The target was a YdhG-like domain-containing protein from Leucobacter soli, possibly a single domain of it. Its binding site combined strands rich in tyrosine with neighboring loops and helices.

Target sequence: MASKQPAMSPSDIPVDEVLDRATGPRRAEAEELLALHREVSGAAPVVWAGRIIGFGEYEYRYESGHGGRAPLLAFAPGPTRHTIYLSNDFSERWPDLMAALGRHRASKVCLYLTRLTGIDRDALRALLERSLADTLEEWG

Starting design, an 85-residue helical minibinder: NLERENEILKEFFEKIRELSGAEPDEETVDEMKFDVMMYMGKKAGKKLDKDILKDMVDMLKDYMPGVNPEEVKEIIKEFFEKLRQ

Predicted starting complex, target first:
């Protein structure tokens, strides 16, 4: 039997189980990220795809007519880093925020933080606020 | 339909895993899947173009270095074609 594939959908998995994936000092950091995402979104945390803590929800659709759901804001705590999911090209769109943020790595939609030590919380909050606004404008 | 998208995604990740030839740990594979799923949610209304193709190749290579980029591109094109059908 092939192993079960995660689906991009909300679940009843306890949030604490996902937070517990962050080990050592990252566990308390994951609680801080959860609180920040909750404050920015105004939404309760829900586990998506087994490992993602999401806040809010939107629907997307392909040209074919099929589609899916995704959280408005989301992050995934982990044993070696935190992954924060943000708007497309956030690092190019808001370079002043990225310059202020602190040590990080970024892809097109993922912000990776090994630790929150040295991370500018105002910059992080602003990134979340802008990502939320972008997603609501496109899909809201 | 959510079930159809999940089936297409499952097939896509199976092909990517087969291509890698490496045995990345389960957590690395899961992280890759989550990143792709979140990326696709943000790009769902868009046609495949060179920028999206580059983004996906780059994401997948981060998790499976050493894969042949041309083979990865072909799998991505097939994935987008299935999503458009």
């Amino acid at each position: 039997m092939a192993s079960k594939q995660p689906a991009m959908s909300p679940s009843d998995i306890p949030v604490d189980e996902v937070l517990d994936r962050a080990t050592g000092p990252r566990r308390a950091e994951a609680e801080e990220l959860l609180a920040l995402h909750r404050e920015v979104s105004g939404a309760a945390p829900v586990v998506w795809a087994g490992r993602i803590i999401g806040f809010g929800e939107y629907e997307y659709r392909y040209e074919s007519g099929h589609g899916g759901r995704a959280p408005l804001l989301a992050f995934a705590p982990g044993p070696t880093r935190h992954t924060i999911y943000l708007s497309n090209d956030f690092s190019e769109r808001w370079p002043d925020l990225m310059a202020a943020l602190g040590r990080h790595r970024a892809s097109k939609v993922c912000l990776y933080l090994t630790r929150l030590t040295g991370i500018d919380r105002d910059a992080l909050r602003a990134l979340l606020e802008r990502s939320l606004a972008d997603t609501l404008e496109e899909w809201g | 339909n959510l079930e159809r998208e999940n089936e297409i995604l499952k097939e896509f990740f199976e092909k990517i895993r087969e291509l890698s030839g490496a045995e990345p740990d389960e957590e690395t594979v899961d992280e890759m899947k989550f990143d792709v799923m979140m990326y696709m949610g943000k790009k769902a209304g868009k046609k495949l173009d060179k920028d999206i193709l580059k983004d996906m190749v780059d994401m997948l290579k981060d998790y499976m270095p050493g894969v042949n980029p041309e083979e990865v591109k072909e799998i991505i094109k097939e994935f987008f074609e299935k999503l458009r059908q």

The binder's second helix lay across target M8, I52, P71 and Y85, while its first reached Y60 and H66, and its third K108. All structures and effects on binding were computational judgments drawn from modelled interfaces, not measurements.

## Step 1: E27M+M37T+K82F

This variant was predicted to bind far more weakly than the starting design, which remained the current lead. Binder E27 had formed salt bridges with target R21 and R51, which methionine cannot make, and binder M37 had packed against target M8. Binder K82 had only grazed the target. The variant could not be placed reliably, and no single substitution could be blamed.

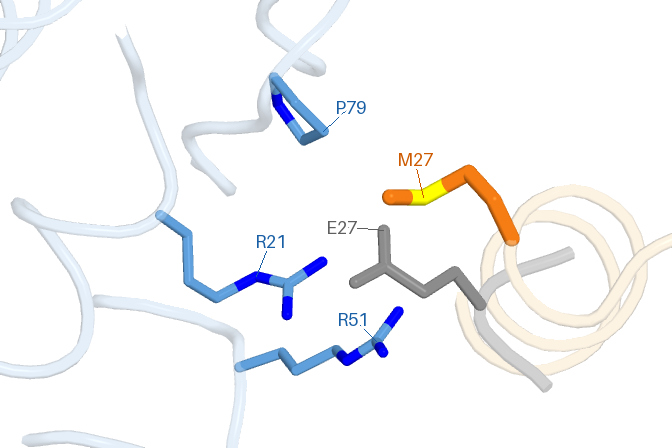
E27M near target R21 and R51, with the old side chain gray, the new one orange and target residues blue. The close-ups each come from a single predicted structure, whose polar contacts are dashed; the text follows the consensus of the predictions, so the two can differ.

## Step 2: A44E

Predicted binding was reduced by A44E. The alanine, in a binder loop, had rested against target Y60 and Y62. With glutamate the binding mode became uncertain, perhaps because a long, charged side chain fitted poorly beside those rings.

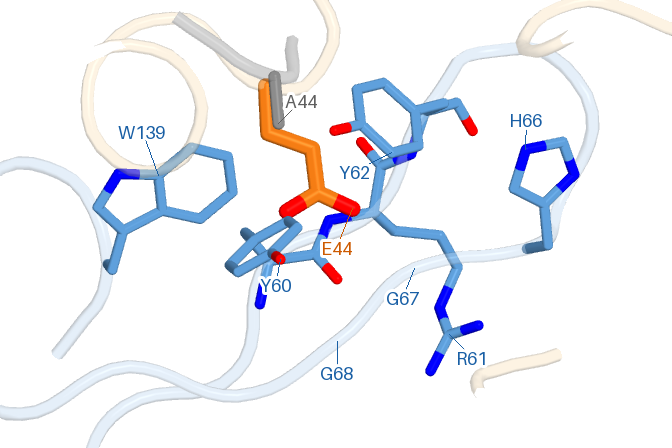
A44E laid onto the earlier design's pose, near target Y60, Y62 and W139.

## Step 3: N6D+M37R+Y63E

These substitutions left predicted binding about unchanged. Binder R37 kept methionine's packing on target M8 and added a hydrogen bond to target Y60, while binder D6 and E63 made little or no contact. Hydrogen bonds to target Q5 and Y112 disappeared, so gains and losses may have cancelled. The variant was not kept.

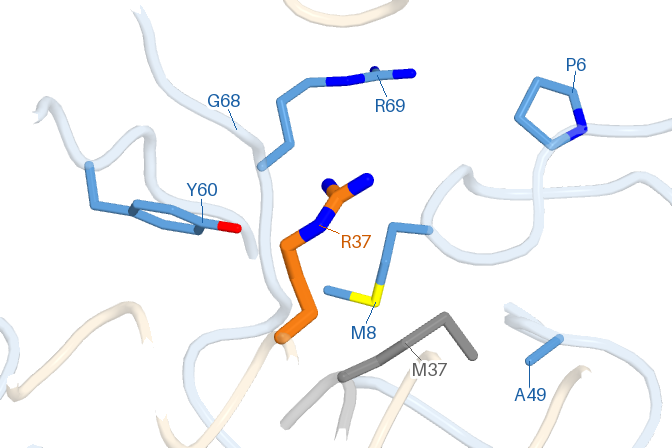
M37R beside target M8 and Y60.

## Step 4: E31I+A44D+R84N

In silico, this trio performed much like the current lead and was set aside. Binder position 31 lost its salt bridge to target R81, and N84 held no lasting contact. In a shifted pose, binder D44 packed on target Y62 and hydrogen-bonded to S64. The shorter acid may have been easier to accommodate than glutamate, although its companions clouded the comparison.

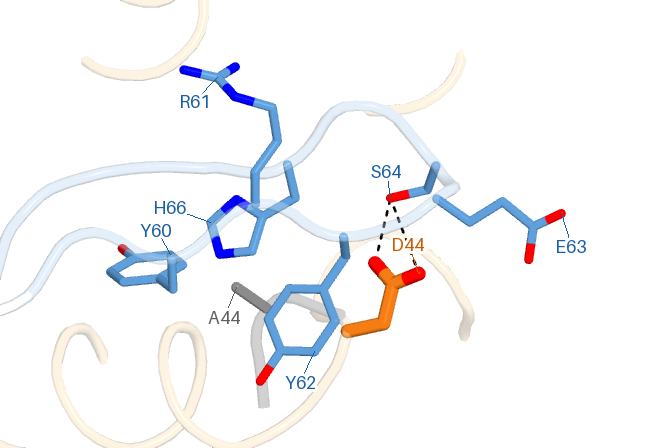
A44D near target Y60, Y62 and S64.

## Step 5: M38F

M38F was predicted to bind far more tightly and became the current lead. The methionine, on the second helix, had touched target M8, I52, P71 and Y85, whereas phenylalanine settled against Y85 and V109. The pose shifted, and binder F34 picked up target M8 and P71. The two rigid rings probably filled this hydrophobic surface better than one ring and a flexible chain had.

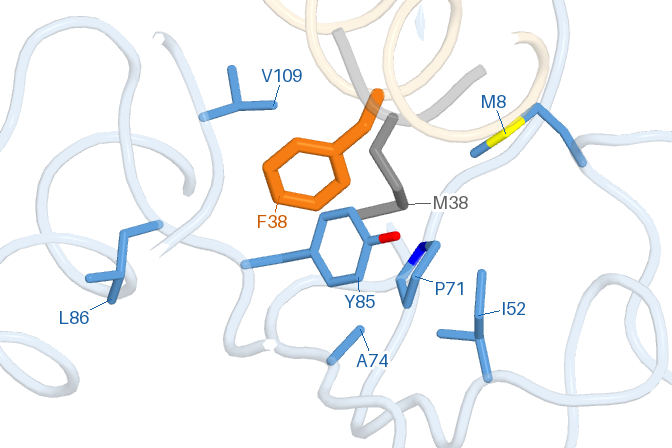
M38F among target M8, I52, P71, Y85 and V109.

## Step 6: N6E+E26R+F34M

The combination was predicted to destabilize the complex severely. Binder F34 had packed against target M8, I52, P71 and Y85, while binder N6 had touched target P6 and binder E26 had brushed target K4. Losing the ring was a plausible cause, but three residues had changed and no dependable pose emerged.

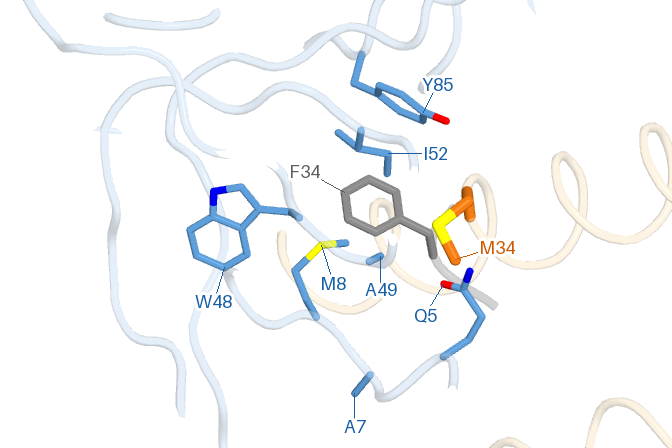
F34M near target M8, I52 and Y85.

## Step 7: F34D

On its own, F34D greatly underperformed the current lead in silico. Aspartate formed a salt bridge with target R51 and still touched I52, but gave up M8, P71 and Y85. An ion pair apparently could not replace the ring's broad nonpolar packing.

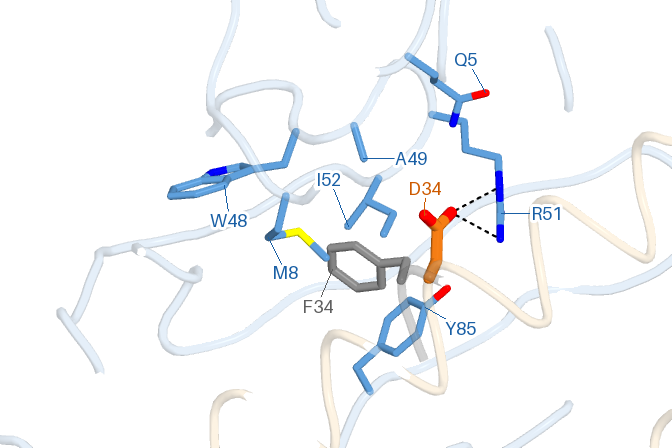
F34D near target R51 and I52.

## Step 8: F34Y

With tyrosine here, predicted binding was sharply reduced. Binder Y34 hydrogen-bonded to the backbone of target A49 and packed on A49, R51, I52 and Y85, but left M8 and P71. Satisfying the added hydroxyl may have drawn the ring out of its seat.

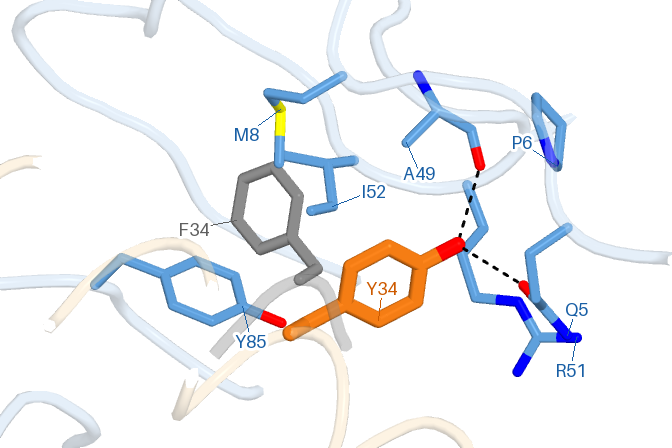
F34Y near target A49, R51, I52 and Y85.

## Step 9: L2E+G41I+R84N

This set was predicted to bind worse. Binder E2 gained a salt bridge with target R69, and binder I41 packed on target M8, Y60 and A70, where glycine had hardly made contact. However, position 84 lost its hold on target Y62 and S64, and binder F34 lost target M8 and P71. The bulkier isoleucine might have displaced the helix, but it was not tested alone.

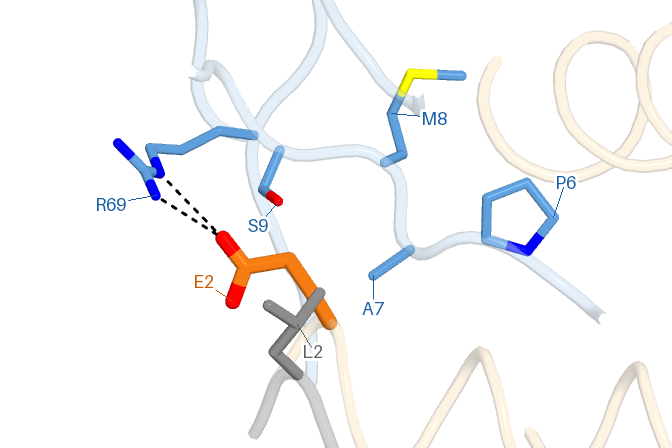
L2E near target P6, S9 and R69.

## Step 10: N6Y

A large reduction in predicted binding followed N6Y. On the first helix, tyrosine packed against target P6 just as asparagine had. Elsewhere, binder Y39 lost target K108 and binder F34 gained target A49. These small changes did not explain the size of the effect.

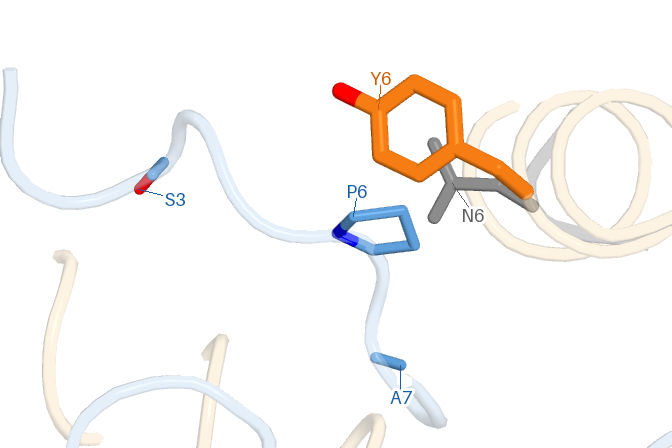
N6Y beside target S3, P6 and A7.

## Step 11: F34L

The leucine variant was predicted to bind much more weakly. Binder L34 reached only target A49 and I52, and binder F38 moved toward target M8 and P71, leaving V109. Hydrophobicity alone was evidently insufficient. Taken with aspartate and tyrosine, this suggested that the position needed both phenylalanine's shape and its nonpolar character.

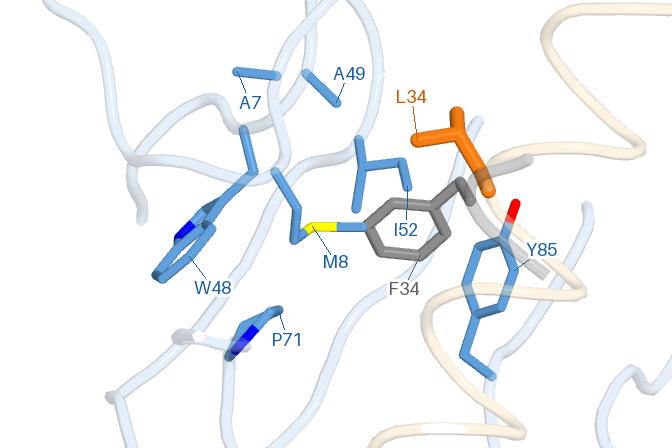
F34L near target A49, I52, P71 and Y85.

## Step 12: D55Y

D55Y was predicted to destabilize the complex strongly. On the third helix, aspartate had formed a salt bridge with target K108, despite lying near the like-charged target D89. Tyrosine kept only the packing on K108, and binder K42 lost its hydrogen bonds to target Y58 and W139. The charge pair probably helped hold this side of the binder in place.

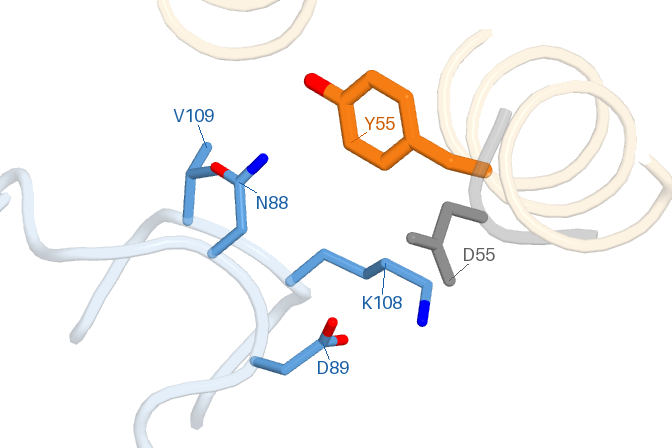
D55Y beside target D89 and K108.

## Step 13: M40A+D51K+D58E

Predicted binding was improved, and all three substitutions were carried into the current lead. Binder position 51, previously without a stable contact, formed a salt bridge to target D89, though it also lay near the positive K108. The longer acid at binder position 58 paired with target K108, while binder A40 only skimmed target Y62. Binder K46 also gained a salt bridge to target E138. Better charge matching was a likely explanation, but individual contributions were not separated.

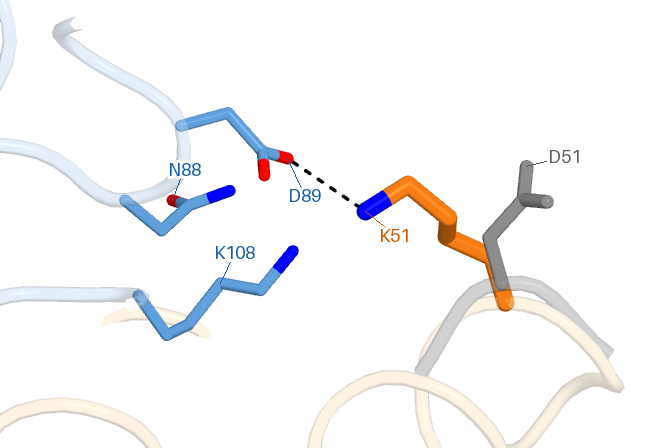
D51K beside target D89 and K108.

## Step 14: K10Q+M37Q+A44S

This variant underperformed by a wide margin in silico. Binder position 10 stayed off the interface, and binder Q37 kept its packing on target M8 while adding a hydrogen bond to that residue's backbone. Binder S44 retained target Y62 but lost Y60 and W139. The pose shifted, breaking the salt bridge from binder E27 to target R21. Weaker loop packing may have contributed.

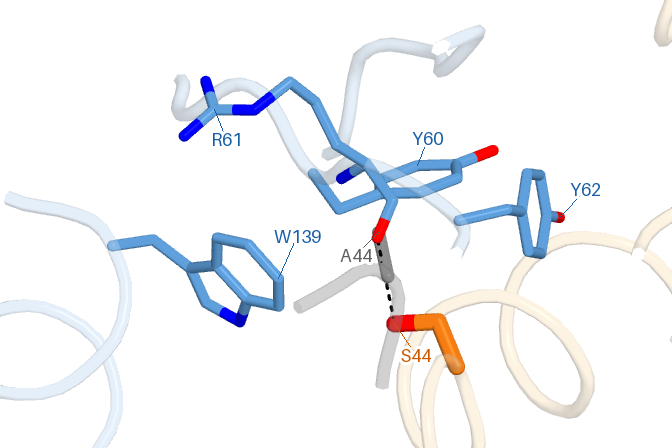
A44S near target Y60, Y62 and W139.

## Step 15: R4A

R4A left predicted binding essentially unchanged and was not adopted. Alanine removed the first helix's packing on target H66, and binder E5 stopped packing on target Y60. Those contacts seemed to contribute little.

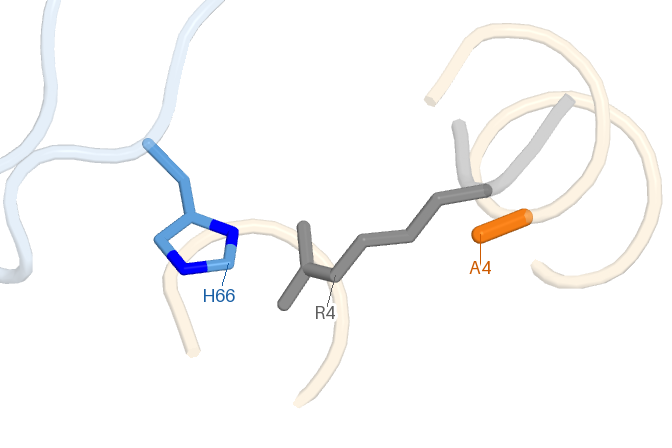
R4A near target H66.

## Step 16: R4H+G41I+K42Q

Together, these substitutions were predicted to bind more weakly. Binder H4 scarcely reached target H66, while binder I41 packed on target M8, Y58, Y60 and A70. Binder position 42 traded hydrogen bonds with target Y58, T135 and W139 for bonds to the backbone of L86 and N88. As in step 9, G41I coincided with binder F34 losing target P71, which hinted at crowding without proving it.

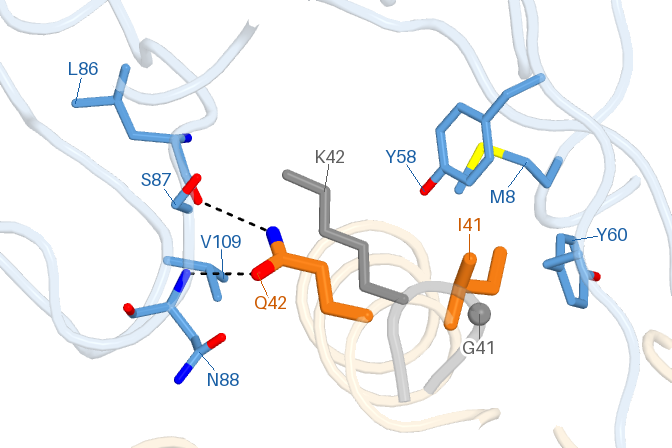
K42Q and G41I among target M8, Y58, Y60, L86 and N88.

## The overall best design

The design from step 13 ranked highest, differing from the start by M38F+M40A+D51K+D58E. It was predicted to bind far better than the starting design, with a confidently modelled interface.

Final sequence: NLERENEILKEFFEKIRELSGAEPDEETVDEMKFDVMFYAGKKAGKKLDKKILKDMVEMLKDYMPGVNPEEVKEIIKEFFEKLRQ

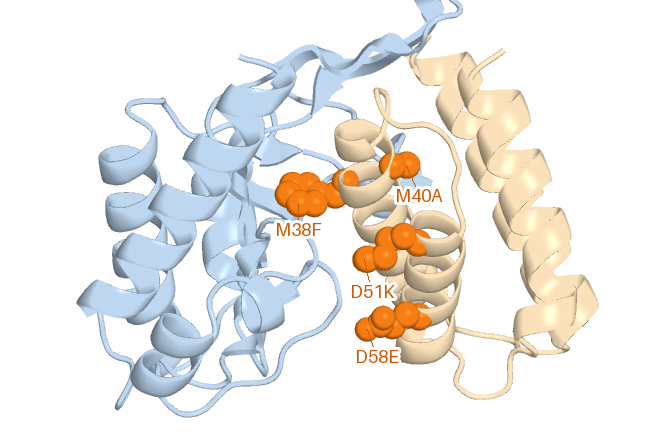
The whole final complex, with the target pale blue, the binder pale orange and side chains that differ from the start as orange spheres.

## What this target wanted from a binder

The predictions favored two phenylalanines on the second helix: binder F34 against target M8, I52, P71 and Y85, and binder F38 against target Y85 and V109. Aspartate, tyrosine and leucine were all strongly disfavored at position 34, even when they made new polar contacts.

Beside this core, the predictions favored complementary charges on the third helix. The clearest case was binder D55 facing target K108. Binder E58 facing K108 and binder K51 facing target D89 were supported only as part of a combination.

Small residues at binder positions 41 and 44, near target Y58, Y60 and Y62, looked safest, although the evidence for glycine at 41 came from combined substitutions and one variant tolerated aspartate at 44. Binder R4 appeared dispensable. Beyond replacing F34, the single changes the predictions most clearly argued against were tyrosine at binder position 6 or 55 and glutamate at 44.